# Side-chain replacements in a nanobody against a NifU domain protein

The target was a nitrogen-fixing NifU domain protein from Thermotogota: MTYSEKFKQLFMYPAHANQIDYTHTAEVVYPEHGDRVRIFVKLENFLIKDISFKAIGCPRVIAASEALCRLVNGKNINIALEINEEHIRQEMDFHDKEFKCIMAPVEALKKALSKLENE

The starting binder was a nanobody (VHH) of 121 residues: EVQLVESGGGLVKPGGSLRLSCAASGFTISSYNMAWFRQAPGKEREFVSAILAAGILAYVDSVKGRFTISRDNAKNSLYLQMNSLRAEDTAVYYCAAGSSSWYGSSYKMYWGQGTLVTVSS

Backbone model:
Amino acid sequence: MTYSEKFKQLFMYPAHANQIDYTHTAEVVYPEHGDRVRIFVKLENFLIKDISFKAIGCPRVIAASEALCRLVNGKNINIALEINEEHIRQEMDFHDKEFKCIMAPVEALKKALSKLENE
Amino acid sequence: EVQLVESGGGLVKPGGSLRLSCAASGFTISSYNMAWFRQAPGKEREFVSAILAAGILAYVDSVKGRFTISRDNAKNSLYLQMNSLRAEDTAVYYCAAGSSSWYGSSYKMYWGQGTLVTVSS
């Protein structure tokens, strides 16, 4: 296991794993691995006023979910929609390119925000 | 006084099962992030599984599908059900507790003494 201290803090002590009042939510499930991520967003005037997650999975998925929340909390949704893999890897201090599960929270966030466009 | 006491370790053949228990005192486990770590001879202590206060479940890849973490709030106890055990699961298993994450607070981990699990023919 080659996890940095920053990475370990993100998965063991996430600041954004609490239940929040939310306006939008979506879940991504990877059945082959048993990973599940749900993102909760409180949108007001195109700002992410609050964000949280719930997850079952590996430390990578949990750390990535917390990292995403830190990157987009308080930001305009335009910034959130532009979050890519490298943004997540830098924030979570995790550079092993084999693991695509780290994008599960980004997928869930985009899915939650797409409901705004359809409604 | 915070105390964590592990039990349930022992000798088991490959493919077998064990259930580890961790009795907690001095705090309410549902308010803490609870975890299992393990340390094999000559290796660093490594993360195995966690159940966070918010209900998030985590497992290292090598144990996913084989180990299940759970807690019993009435008994203030943490469990690790270990199935399909392999020789590489041989280690001292430690129960650990950390307070919930909050900004501006010091993080502190509490550890038990450990319980030995040996998987051998």

The site combined a helix end and loop, running from target Phe11 to Ala17, with an exposed strand from target Phe53 to Gly57. The binder's CDR2 paired with that strand through backbone hydrogen bonds, while CDR1 and CDR3 approached the helix end and loop. In the binder's framework, Phe47 rested against target Phe11 and Pro59, and Asp61 and Lys64 formed salt bridges with target Arg60 and Asp35, respectively.

All complexes were modeled, and all binding outcomes were predicted from them rather than measured. Residues are numbered sequentially along each chain. Each mutant was made from, and compared with, the best design up to that point, called the template.

## Phe57 and Asn101

The binder received phenylalanine in place of Leu57 and asparagine in place of Ser101. Leu57 had lain against target Ile56, its backbone bonded to target Ala55 and Gly57, while Ser101 had grazed target Tyr13. Set against the template, the mutant's predicted binding was judged worse. No reliable complex emerged, but an aromatic ring may have fitted poorly beside the paired strands.

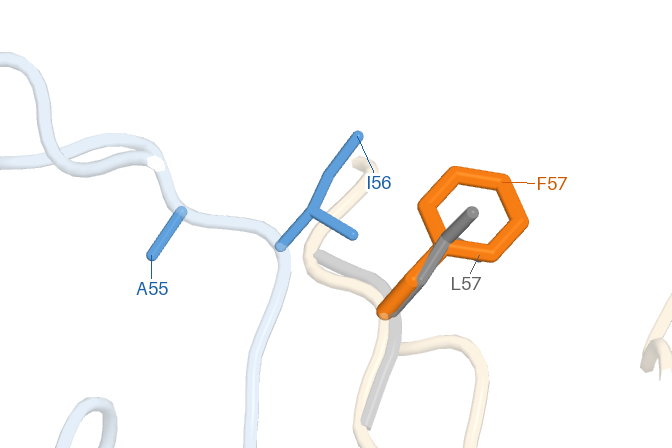
Phenylalanine in place of Leu57 near target Ala55 and Ile56, with the old side chain gray, the new one orange and target residues blue. These views use one predicted model apiece and draw its polar contacts as dashes; only those that persist from model to model count as bonds in the text.

## Arg33 and Gly101

This mutant carried arginine in place of Asn33, which had hydrogen-bonded to the backbone of target Met12, and glycine in place of the peripheral Ser101. Binding was expected to be far poorer. The pose was uncertain. Arginine's broad tip may have suited that backbone badly, or glycine may have loosened CDR3.

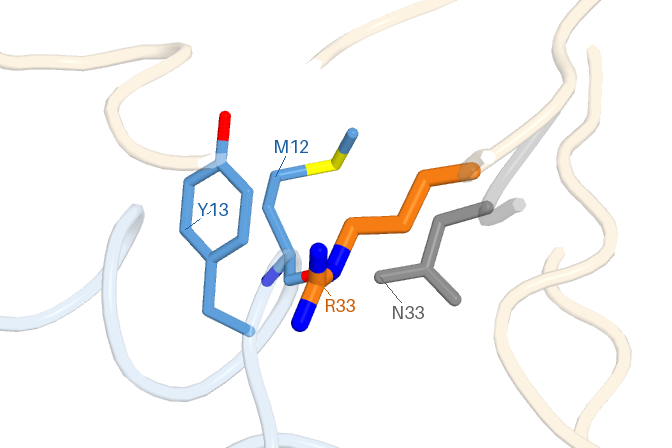
Arginine in place of Asn33, beside target Met12 and Tyr13.

## Phe59 and Asp98

Phenylalanine was put in place of Tyr59, a backbone partner of target Gly57, and aspartate in place of Gly98, which had brushed target Tyr13. The prediction for binding was unfavorable, and the new contacts could not be assigned. Phenylalanine can make the same backbone bond, so the cost plausibly came from the missing hydroxyl or the added carboxylate.

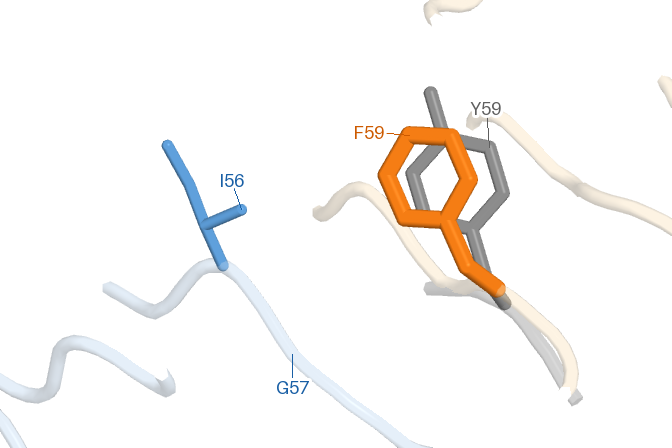
Phenylalanine in place of Tyr59, beside target Ile56 and Gly57.

## Gly57 and Asp103

Glycine stood in place of Leu57, the neighbor of target Ile56, and aspartate in place of Tyr103, which had leaned on target Ala15. Compared with the template, modeled binding was judged far worse, with no dependable pose. Glycine removes side-chain packing and frees the backbone, which could have undermined strand pairing, although aspartate may also have contributed.

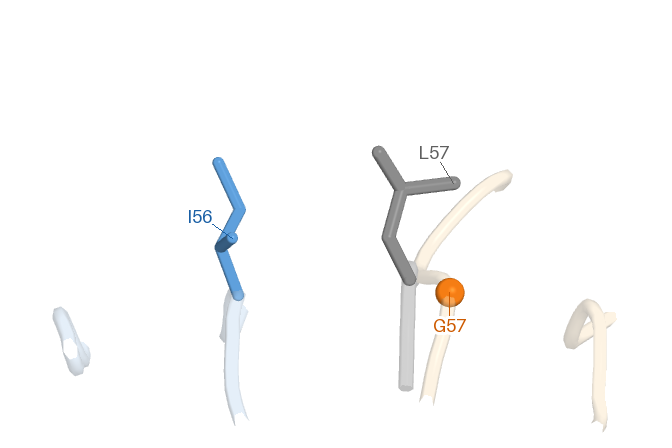
Glycine in place of Leu57, beside target Ile56.

## Ile52 and Val57

The replacements were isoleucine in place of Leu52, which had contacted target Pro14, and valine in place of Leu57 on the paired strand. Binding was predicted to be much poorer. The binder could not be placed with confidence, but one possibility was that the shorter valine covered target Ile56 less well.

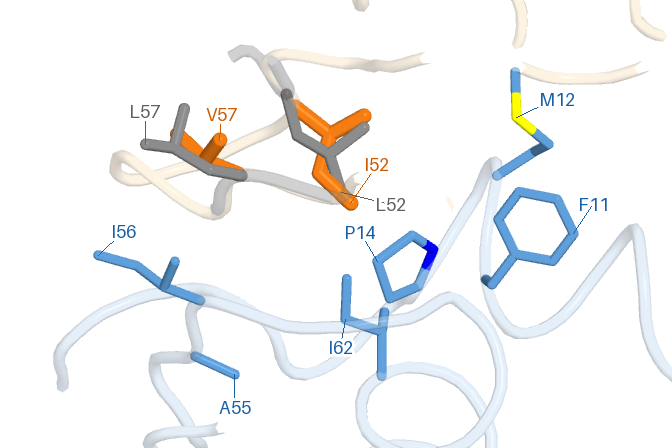
Valine in place of Leu57 and isoleucine in place of Leu52, with target Phe11, Met12, Pro14 and Ile56.

## Val52 and Thr58

This mutant had valine in place of Leu52, next to target Pro14, and threonine in place of Ala58, which had just reached target Gly57 and Ile62. The computed effect on binding was strongly unfavorable. The geometry remained unresolved. Valine may have been too short for its patch, or threonine too bulky and polar for alanine's space.

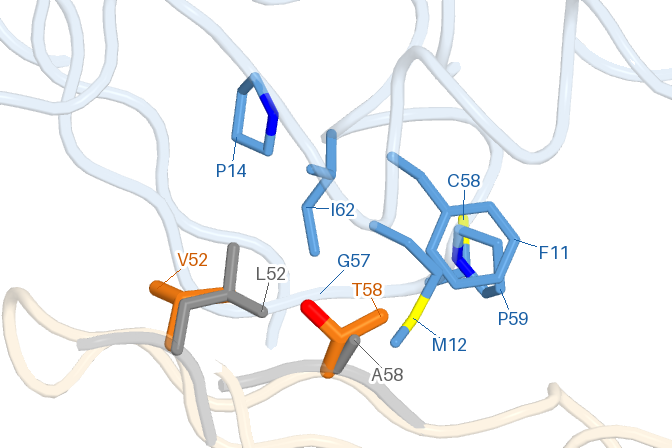
Valine in place of Leu52 and threonine in place of Ala58, laid onto the template's pose near target Phe11, Pro14, Gly57 and Ile62.

## Ser33 and Thr99

Serine was introduced in place of Asn33, the hydrogen-bond partner of target Met12, and threonine in place of Ser99, which had lightly touched target Tyr13. Against the template, predicted binding was rated far worse. No trustworthy complex was obtained, but serine may have fallen short of the target backbone.

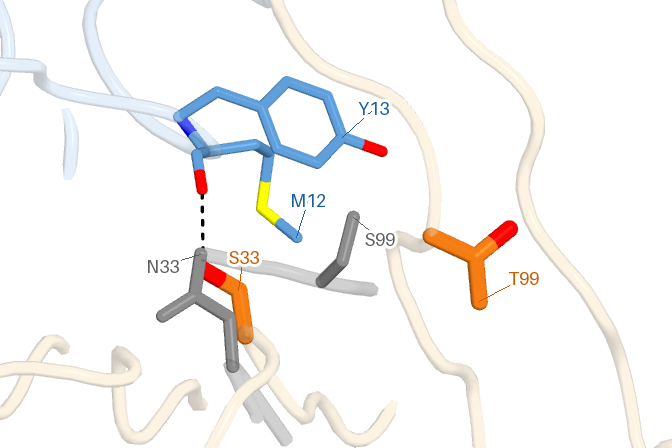
Serine in place of Asn33 and threonine in place of Ser99, beside target Met12 and Tyr13.

## His33 and Phe103

Histidine in place of Asn33 accompanied phenylalanine in place of Tyr103. The old residues had contacted target Met12 and Ala15, respectively. With these replacements, binding was expected to be much poorer. The pose was doubtful, though a rigid imidazole might have presented its hydrogen-bond donor at an unsuitable angle.

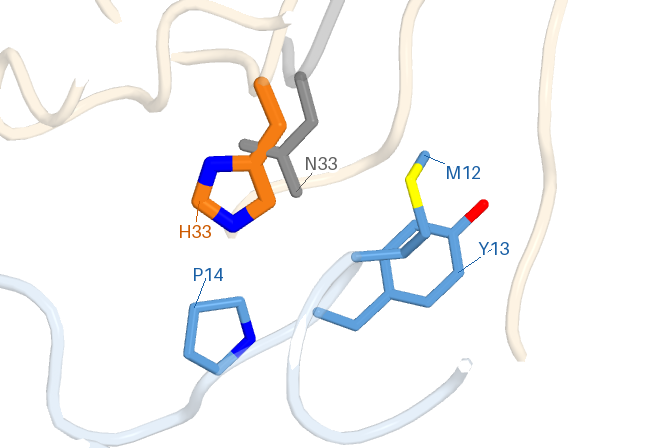
Histidine in place of Asn33, beside target Met12, Tyr13 and Pro14.

## Val56 and Ser98

The binder took valine in place of its Ile56, which had nestled among target Ala17, Phe53, Lys54 and Ile62, and serine in place of Gly98, near target Tyr13. The binding prediction was unfavorable. Without a reliable structure the cause stayed open, although a polar side chain may have been unwelcome at position 98.

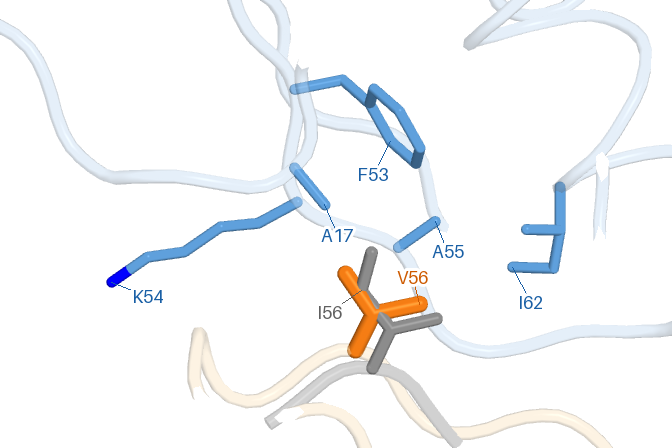
Valine in place of binder Ile56, among target Ala17, Phe53, Lys54 and Ile62.

## Ile52 and Leu103

This mutant combined isoleucine in place of Leu52 with leucine in place of Tyr103. The old side chains had rested on target Pro14 and Ala15, respectively. Weighed against the template, its predicted binding was judged better, and it became the new template.

Ile52 reached target Phe11 and Met12 as well as Pro14, whereas Leu103 made no lasting contact. Binder Gly55 gained a backbone hydrogen bond with target Ala55, and binder Ala54 lost its contact with target Ala17. Broader hydrophobic packing and longer strand pairing probably helped, though neither replacement was tested alone. The result also cast suspicion on Val57 in the earlier Ile52 mutant.

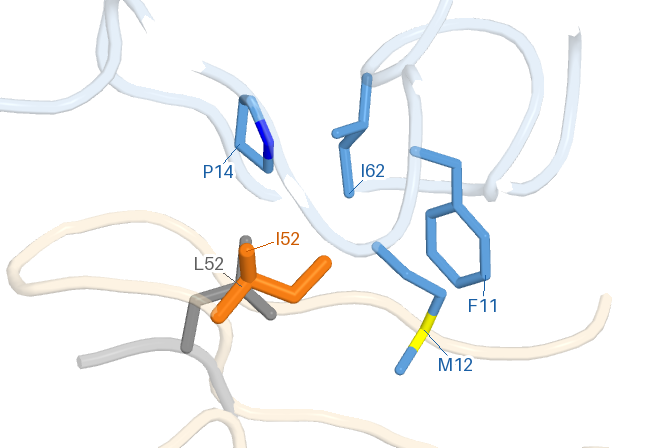
Isoleucine in place of Leu52, among target Phe11, Met12, Pro14 and Ile62.

## Gln57 and Leu59

Glutamine was put in place of Leu57 and leucine in place of Tyr59. Both old residues had bonded to the backbone of target Gly57, and Leu57 had also engaged target Ala55 and Ile56. Binding was predicted to be far poorer, and no convincing pose was found. Strand pairing may have depended on the shelter of the original side chains, which polar glutamine and the smaller leucine would not reproduce.

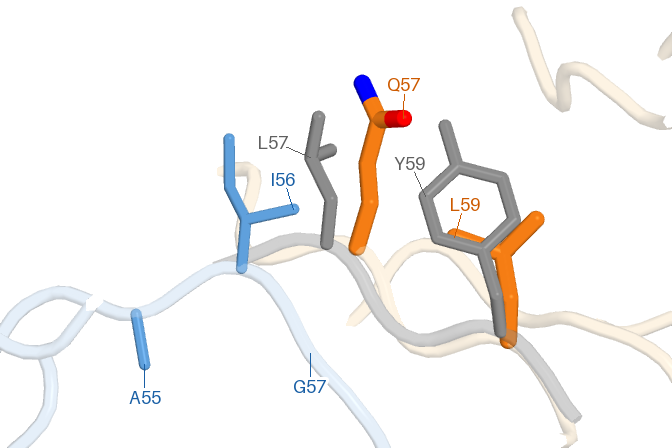
Glutamine in place of Leu57 and leucine in place of Tyr59, along target Ala55, Ile56 and Gly57.

## Trp55 and Leu56

The binder carried tryptophan in place of Gly55, the backbone partner of target Ala55, and leucine in place of its Ile56, which had touched target Ala17, Phe53 and Ile62. The computed effect on binding was neutral, and the template was retained.

Trp55 hydrogen-bonded to the backbone of target Ala17 and lay against target Ala17, Asn18 and Lys54, but the bond to target Ala55 disappeared. Leu56 kept isoleucine's partners and added target Lys54 and Ala55. The extra contacts may only have offset the shortened strand pairing.

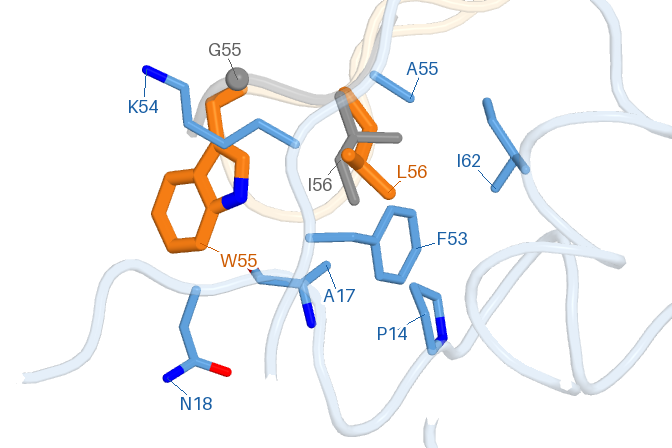
Leucine in place of binder Ile56 and tryptophan in place of Gly55, with target Ala17, Asn18, Phe53, Lys54 and Ala55.

## Tyr55 and Asn58

Tyrosine in place of Gly55 was paired with asparagine in place of Ala58. In the template, Gly55 had bonded to target Ala55, and Ala58 had sat against target Phe11. The mutant's modeled binding was judged far worse, and its contacts were uncertain. Since position 55 had accommodated tryptophan, the polar amide beside target Phe11 seemed the likelier cause.

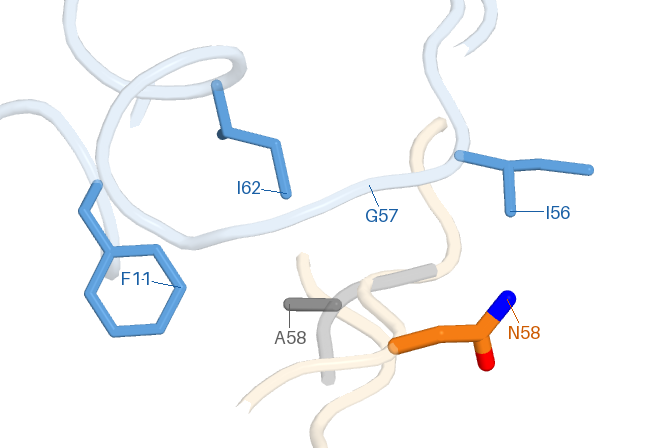
Asparagine in place of Ala58, laid onto the template's pose near target Phe11, Ile56, Gly57 and Ile62.

## Tyr58 and Lys98

This mutant had tyrosine in place of Ala58, next to target Phe11, and lysine in place of Gly98, which had no persistent target contact in this template. Binding was expected to be much poorer. No reliable complex resulted. A large ring probably crowded a space suited to a methyl group, although lysine could have added its own penalty.

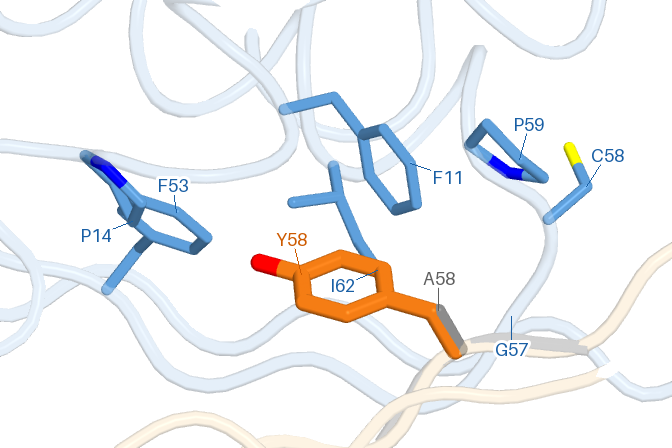
Tyrosine in place of Ala58, laid onto the template's pose near target Phe11, Pro14, Pro59 and Ile62.

## Val56 and Arg106

The binder received valine in place of its Ile56, which had contacted target Ala17, Phe53 and Ile62, and arginine in place of Ser106, which had no stable target partner. The binding prediction was favorable, and both replacements passed into the template.

Val56 kept target Phe53 and Ile62 but gave up Ala17, and Arg106 formed no regular contact, so the contacts did not explain the gain. Valine was evidently acceptable here, which suggested that Ser98 had burdened the earlier Val56 mutant, although the templates differed.

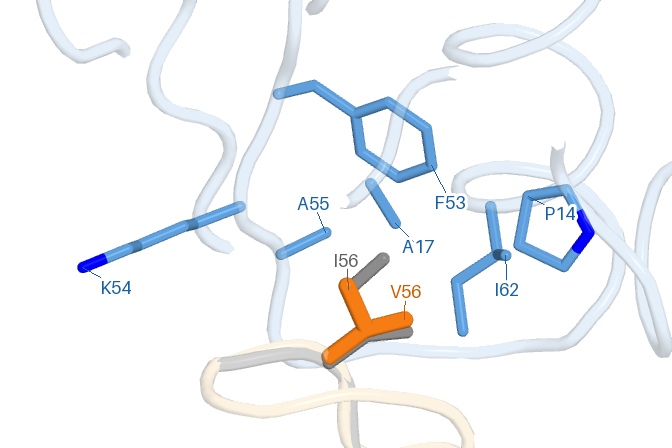
Valine in place of binder Ile56, with target Pro14, Ala17, Phe53 and Ile62.

## Ile56 and Arg99

Isoleucine returned in place of Val56, the neighbor of target Phe53 and Ile62, with arginine in place of Ser99, which had skimmed target Tyr13. Relative to the template, predicted binding was judged worse.

Binder Ile56 regained target Ala17, Arg99 still only grazed target Tyr13, and binder Ile52 lost a contact it had made in the template with target Ile62. The larger isoleucine may have shifted CDR2, or arginine may have brought charge without a partner.

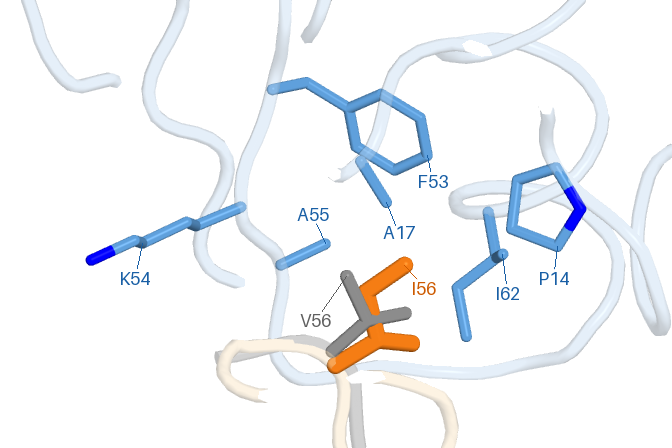
Isoleucine in place of Val56, with target Pro14, Ala17, Phe53 and Ile62.

## Lys33 and Ala98

This mutant carried lysine in place of Asn33, which had bonded to the backbone of target Met12, and alanine in place of Gly98, which had brushed target Tyr13. Binding was predicted to be far better, and both replacements were kept.

Lys33 preserved the hydrogen bond and also lay against target Met12 and Tyr13, which Ala98 touched only lightly. Elsewhere, the backbone of binder Ala54 gained a hydrogen bond to target Lys54, binder Val56 met that same lysine, and binder Lys64 reached target Gly57. Binder Ile52 lost contact with target Ile62, which was therefore probably dispensable. The flexible chain of Lys33 plausibly supplied nonpolar packing while delivering its amine to the backbone, though a contribution from Ala98 could not be excluded.

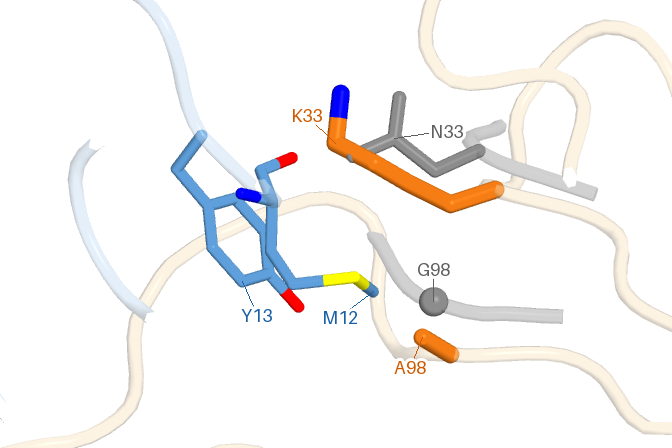
Lysine in place of Asn33 and alanine in place of Gly98, beside target Met12 and Tyr13.

## The resulting design

The best design overall carried Lys33, Ile52, Val56, Ala98, Leu103 and Arg106: EVQLVESGGGLVKPGGSLRLSCAASGFTISSYKMAWFRQAPGKEREFVSAIIAAGVLAYVDSVKGRFTISRDNAKNSLYLQMNSLRAEDTAVYYCAAASSSWLGSRYKMYWGQGTLVTVSS

Its predicted binding was far better than that of the starting nanobody, and its interface was modeled with confidence. In CDR3, Ser99 hydrogen-bonded to target Tyr13, and Trp102 rested against target Gln9 and Tyr13.

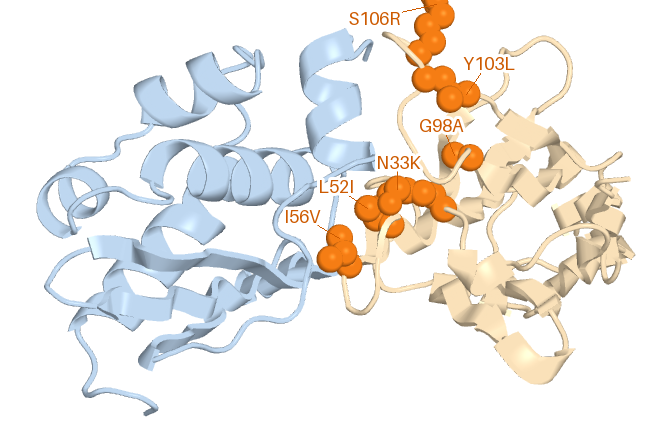
The final complex, with the target pale blue, the binder pale orange and side chains that differ from the start as orange spheres.

## What this target wants from a binder

The predictions favored a CDR2 that paired with the target's exposed strand through the backbones of binder Gly55, Leu57 and Tyr59, with the latter two also covering target Ile56. Around this core they preferred closely sized nonpolar side chains: isoleucine at binder position 52 against target Phe11, Met12 and Pro14, valine at 56 against target Phe53 and Ile62, and alanine at 58 against target Phe11. At binder position 33 they favored lysine, which combined a hydrogen bond with packing, accompanied by alanine at 98. Framework Phe47, Asp61 and Lys64 supplied aromatic packing and salt bridges but were never varied.

The predictions argued against replacing binder Leu57 or Tyr59, enlarging Ala58, shortening position 52 to valine, putting arginine, serine or histidine at 33, or adding a polar or charged side chain at 98. Because every mutant carried two replacements, each of these preferences remained an inference from paired changes.